Side-chain changes in a nanobody against an Anaerococcus tetradius N-acetyltransferase domain protein

The target is an N-acetyltransferase domain-containing protein from Anaerococcus tetradius, and the binder is a nanobody of 122 residues. All structures and outcomes here are computed predictions about the interface, not measurements.

Target sequence: MQFSKVKCLGFASYFSFWVKEKRGDKMDIRIIFNEEEQEAQAFDGEKKIGYCQYEKEDGIYKLTHTVVDKAYGGRGLAGSLLDCLVDHFRSSKKKILPICSYAVKKFDNDKKYADVDARN

Starting nanobody: QVQLQESGGGLVQAGGSLRLSCAAAGRTSSIVQNGWFRQAPGKEREFVGTMARLGGSTYYADSVKGRFIISRDNAKNTVYLQMNSLKPEDTAVYYCAARGVKRGSLEPEVYWGQGTQVTVSS

Numbering runs sequentially along each chain, not by an antibody scheme. Residues belong to the nanobody unless marked as the target's.

In the starting design, CDR3 lies against the target's strands, held by backbone hydrogen bonds from Lys102, Gly104 and Ser105. Arg103 forms a salt bridge with target Glu55, and Leu106 rests on target residues 48 to 51. In CDR1, Arg27 and Ser29 meet the acidic patch at target Glu36 and Glu37. Val32 and the CDR2 residue Leu54 touch target Phe43, while the framework covers an aromatic target helix bearing Tyr14, Phe17 and Trp18.

1. N34T/V101T/V110F is predicted to bind better than the start and becomes the running best. Thr101 keeps valine's contact with target Lys48, adds target Phe43, and has a hydroxyl that hydrogen-bonds to target Glu37. Phe110 reaches target Phe11 as well as Phe15, placing a ring against an aromatic surface. Position 34 loses only a glancing contact with target Trp18. The new contacts plausibly explain the gain, although the changes are not separated here.

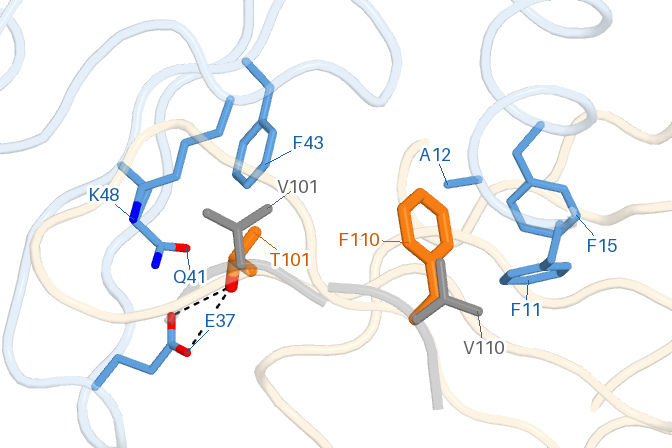
V110F and V101T, with old side chains in gray, new ones in orange, and target residues including Phe11, Phe15, Glu37 and Phe43 in blue. Only one of the repeated predictions is pictured each time, with dashes for its possible hydrogen bonds; the discussion ignores those that don't recur across predictions.

2. With G26S/Y59P, predicted binding is essentially unchanged, and the running best stands. Gly26 only grazes target Glu36, as Tyr59 does target Glu21. Neither replacement makes a lasting contact, so there seems to be little at stake.

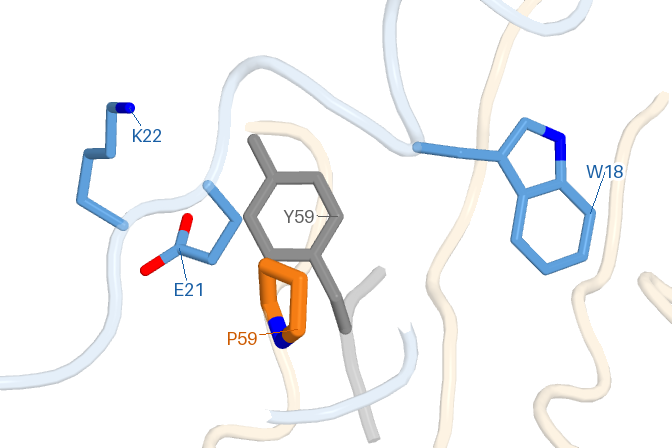
Y59P near target Trp18, Glu21 and Lys22.

3. R27K/Y59T/Y111I is predicted to be tolerated but offers no gain and is not kept. Lys27 gives up arginine's packing and its hydrogen bond to the backbone of target Glu36, which suggests that these are dispensable. Thr59 has no stable partner, nor does either residue at position 111.

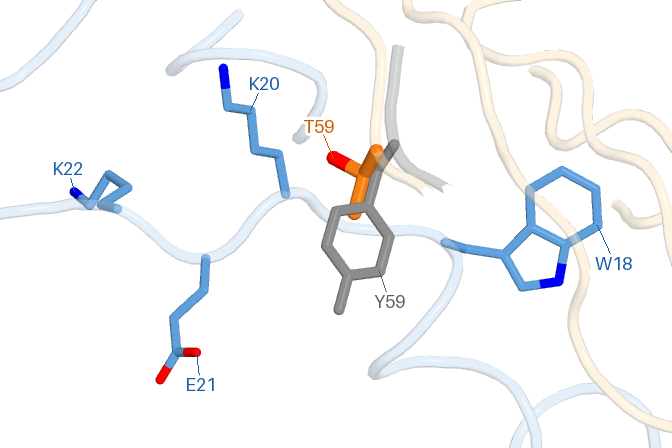
Y59T near target Trp18, Lys20, Glu21 and Lys22.

4. Y59W/T101W is expected to reduce affinity and is set aside. Trp59 gains packing against target Phe17, Val19 and Lys20. Trp101 still touches target Phe43 and Lys48 and adds target Lys47 and the Glu46 backbone, but the hydrogen bond to target Glu37 disappears. A small polar residue may suit this site better, though either tryptophan could be responsible.

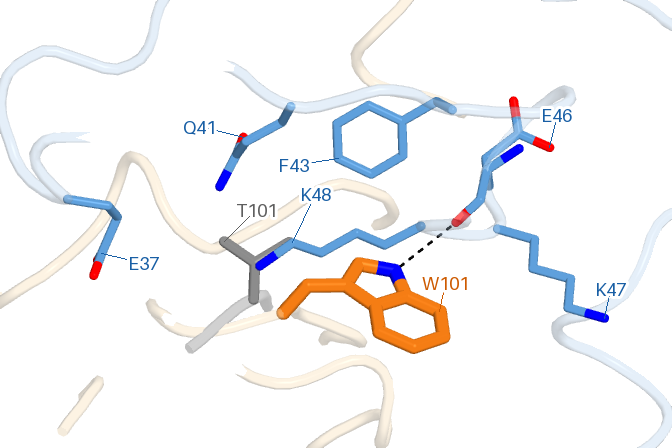
T101W among target Glu37, Phe43, Glu46, Lys47 and Lys48.

5. S29G/F110L leaves predicted binding about the same and is not adopted. Gly29 loses serine's hydrogen bonds to target Asn34 and keeps only a backbone bond to target Glu36. The pose shifts and Ser30 also bonds to that glutamate, perhaps compensating. Leu110 trades target Phe11 and Phe15 for Ala12, preserving a hydrophobic contact with the helix.

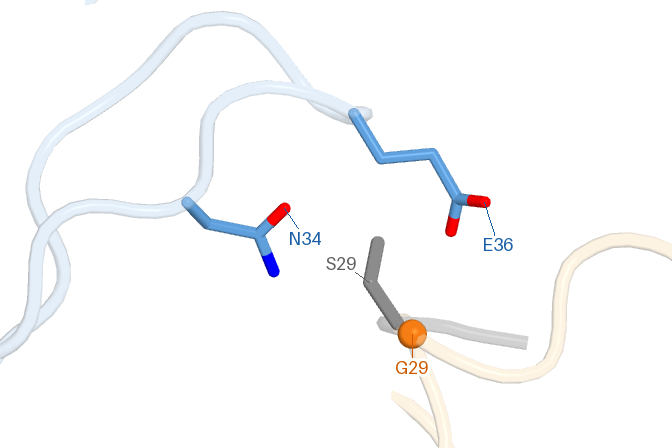
S29G beside target Asn34 and Glu36.

6. G55D/R99K is predicted to bind more tightly and becomes the running best. Where glycine scarcely reaches target Arg30, Asp55 forms a salt bridge, albeit near the like charges of target Asp28 and Glu46. Arg99 packs against target Glu46, whereas Lys99 hydrogen-bonds to its backbone and lies against target Phe15. Either change could supply the benefit.

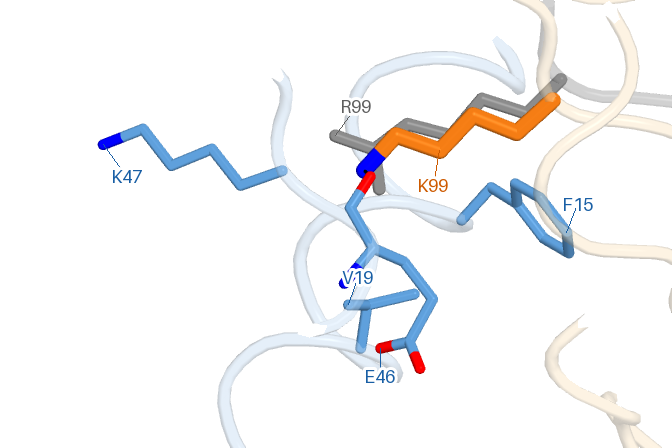
R99K with target Phe15, Val19, Glu46 and Lys47.

7. The A52I/R103P mutant is predicted to bind worse and is dropped. Ile52 touches target Glu46 as alanine does. Arg103 pairs with target Glu55, hydrogen-bonds to the target backbone at Glu37, Gln38 and Tyr54, and packs against target Glu37, Glu39 and Gln53. Proline, short and unable to donate a hydrogen bond, retains only packing on target Glu37, the likely source of the loss.

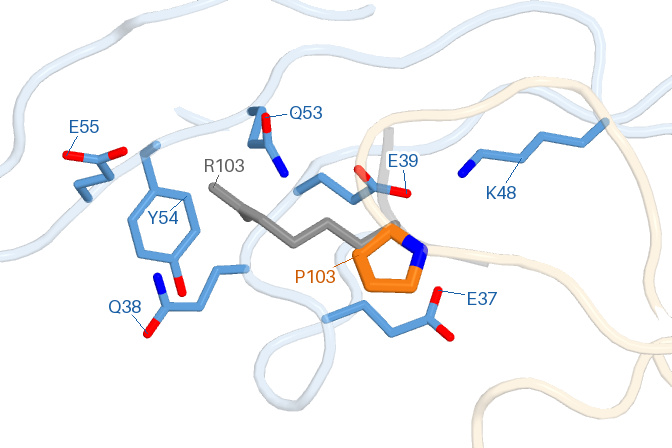
R103P with target Glu37, Gln38, Glu39, Gln53, Tyr54 and Glu55.

8. S29Y/A52I is predicted to be tolerated, leaving the running best in place. Tyr29 exchanges serine's hydrogen bonds for packing against target Glu36 and Glu37, while the larger Ile52 reaches target Val19 as well as Glu46. The added packing may roughly offset the lost bonds.

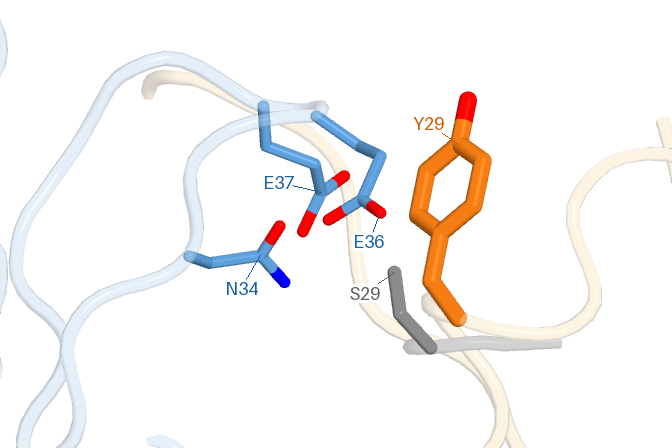
S29Y beside target Asn34, Glu36 and Glu37.

9. Q33A/A52I is expected to enhance affinity and is carried forward as the running best. Ala33 keeps glutamine's contacts with target Phe15 and Glu46, and position 52 moves from target Glu46 to Gly45. Val32, Phe47 and Thr50 gain packing, and Asp55 no longer sits close to target Glu46. Since A52I brings no net gain with its earlier partners, the benefit may come from the smaller residue at 33 or from the pair together.

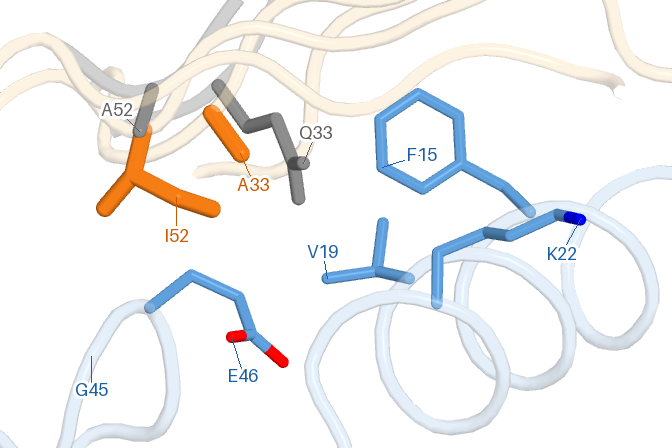
Q33A and A52I with target Phe15, Val19, Gly45 and Glu46.

10. S29Y/L54I/F110N is predicted to be severely damaging and is rejected. In the running best, Phe110 covers target Ala12, Phe15 and Ser16, but the polar Asn110 makes no lasting contact. The pose shifts, and Ala33 and Phe37 also leave target Phe15. Ile54 loses target Ile32 and the backbone bond to target Arg30, while Tyr29 again swaps hydrogen bonds for packing. As mutant 8 tolerates S29Y, the other changes are the likelier causes.

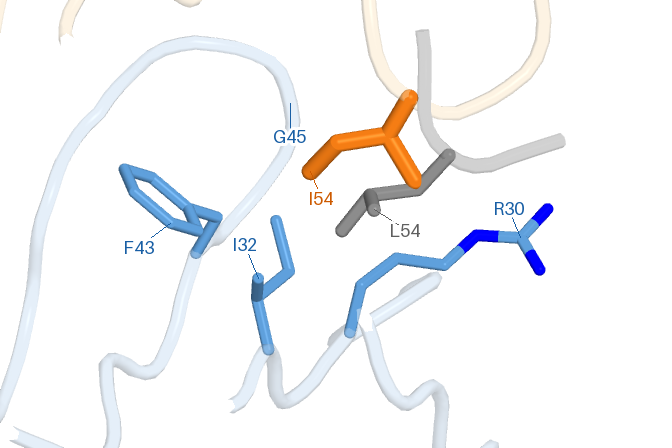
L54I with target Arg30, Ile32, Phe43 and Gly45.

11. For V32Y/K102N, predicted binding is greatly reduced, and neither change is kept. The local contacts do not explain this: Tyr32 retains target Phe43 and Glu46 and adds a hydrogen bond, and Asn102 preserves the backbone bond to target Lys48. Elsewhere, Ala33 and Phe37 lose target Phe15, and Arg45 loses target Phe11. The bulky tyrosine may unsettle the fit against the helix, or the lost positive charge may matter.

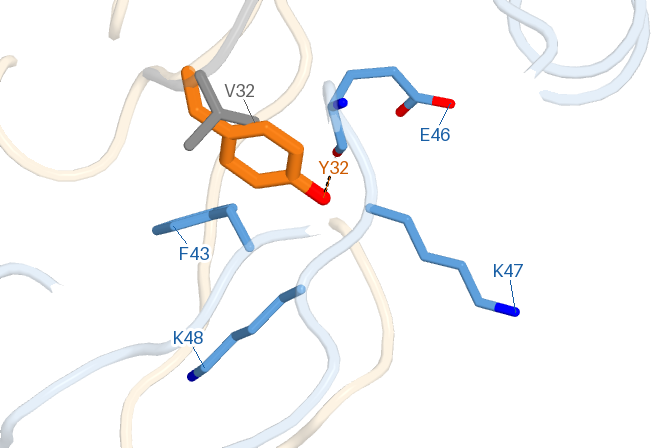
V32Y with target Phe43, Glu46, Lys47 and Lys48.

12. L54I/Y59F is predicted to bind more weakly, so the running best stays. Phe59 packs against target Lys22 and Arg23, just as Tyr59 now does. Ile54 still touches target Arg30 and Phe43 but again loses target Ile32 and the backbone bond to target Arg30. Branching nearer the backbone probably fits this site less well than leucine's shape.

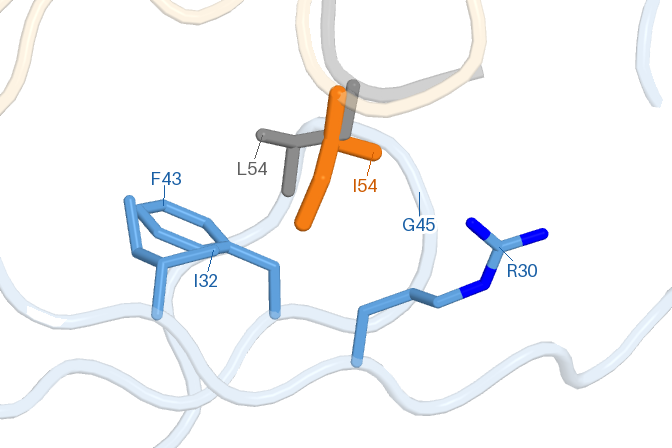
L54I beside target Arg30, Ile32 and Phe43.

13. R27N/D55M is expected to reduce affinity and is not retained. Asn27 replaces the salt bridge to target Glu37 with a neutral hydrogen bond. Met55 packs against target Asp28, removing a like-charge pairing, but Phe47 and Asp62 lose their hold on target Lys22. The lost interactions may outweigh that relief.

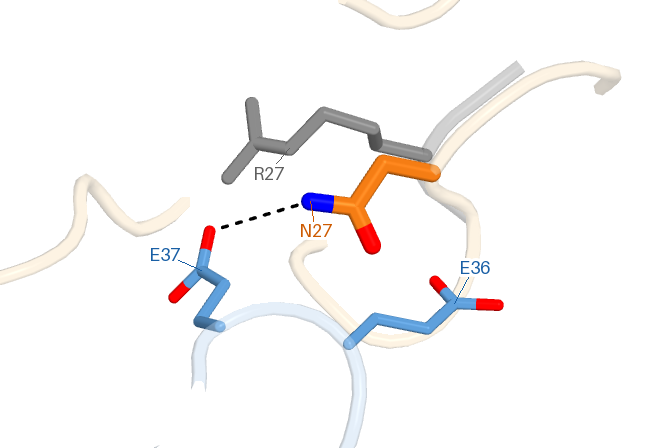
R27N beside target Glu36 and Glu37.

14. D55N/R103L is predicted to be damaging and is discarded. Asn55 turns the like-charge approach to target Asp28 into a hydrogen bond. Leu103, however, keeps only packing on target Glu37, and Gly104 loses its backbone bond to target Glu39. Together with mutant 7, this suggests that the acidic site needs arginine's charge and hydrogen-bond donors.

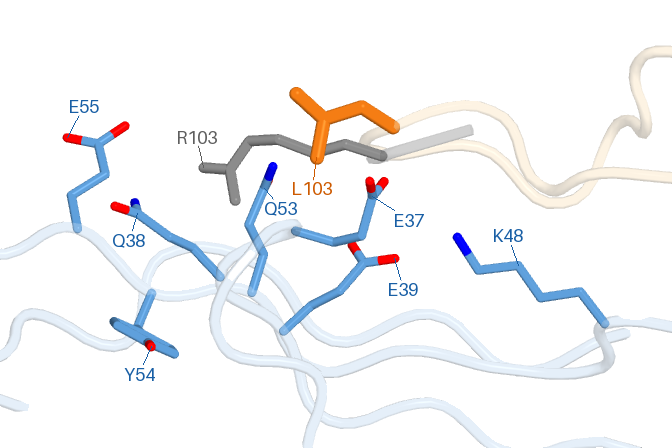
R103L with target Glu37, Glu39, Gln53, Tyr54 and Glu55.

15. K102P/F110V is predicted to bind far worse and is not kept. Pro102 preserves the backbone bond to target Lys48, but Val110 loses phenylalanine's contacts with the helix. The pose shifts, and Ala33 and Phe37 leave target Phe15. The resemblance to mutant 10 points to position 110, although losing Lys102 may also contribute.

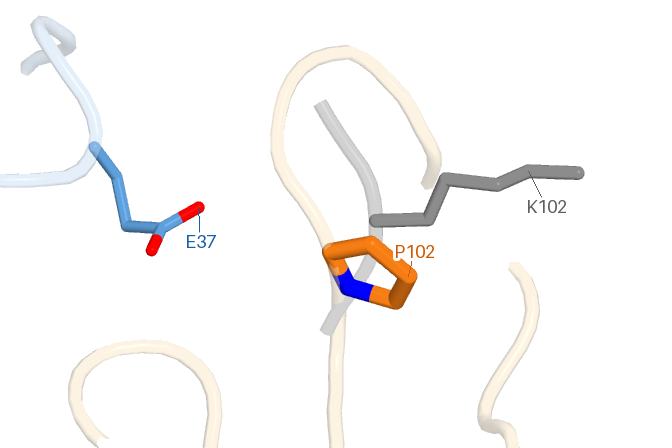
K102P near target Glu37, with the old binder laid onto the new pose.

16. T101V/F110V, which restores two starting residues, is expected to reduce affinity sharply, and the running best stands. Val101 keeps target Lys48 but loses target Phe43 and, lacking a hydroxyl, the bond to target Glu37. Val110 again has no stable contact. This supports the importance of the pair without dividing the credit between them.

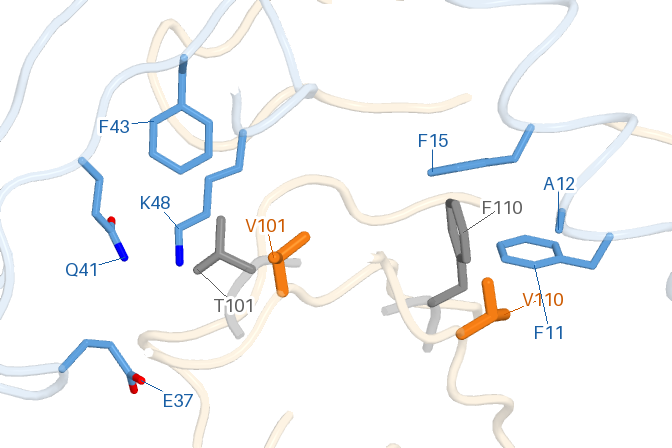
T101V and F110V with target Ala12, Phe15, Glu37, Phe43 and Lys48.

17. L54I/T101K is predicted to bind far more weakly and is rejected. The complex cannot be modelled reliably, so no new contacts can be assigned. L54I is already suspect from mutant 12, and a long, positive side chain beside target Lys48 could add crowding or repulsion, but this is conjecture.

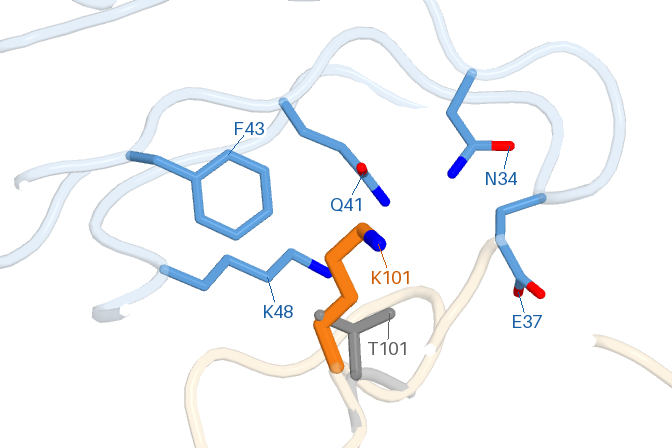
T101K with target Asn34, Glu37, Gln41, Phe43 and Lys48.

The best design overall is mutant 9, which carries Q33A/N34T/A52I/G55D/R99K/V101T/V110F. It is predicted to bind far better than the start, and its interface is modelled with confidence.

Final nanobody: QVQLQESGGGLVQAGGSLRLSCAAAGRTSSIVATGWFRQAPGKEREFVGTMIRLDGSTYYADSVKGRFIISRDNAKNTVYLQMNSLKPEDTAVYYCAAKGTKRGSLEPEFYWGQGTQVTVSS

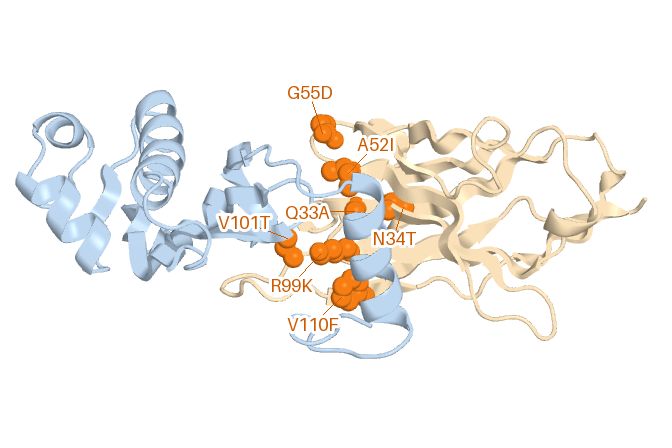
The final complex, with the target in pale blue, the binder in pale orange, and side chains that differ from the start as orange spheres.

The predictions favor a binder that grips both the target's strands and its aromatic helix through CDR3. They favor arginine at 103 for the acidic site around target Glu55, a small hydrogen-bonding threonine at 101 for target Glu37, and a large hydrophobic residue at 110, where phenylalanine serves and leucine appears tolerated. Around these, they favor leucine at 54 against target Ile32 and Phe43, alanine at 33 paired with isoleucine at 52, lysine at 99 paired with aspartate at 55, and probably a positive charge at 27. Leu106 and the neighboring backbone bonds persist from start to finish, though positions 104 to 106 are never varied. Positions 26, 29 and 111 appear permissive.

The predictions disfavor proline or leucine at 103, valine or asparagine at 110, isoleucine at 54, valine, tryptophan or lysine at 101, and tyrosine at 32 combined with asparagine at 102. Because every mutant combines changes, these preferences are inferences, best supported where different mutants agree.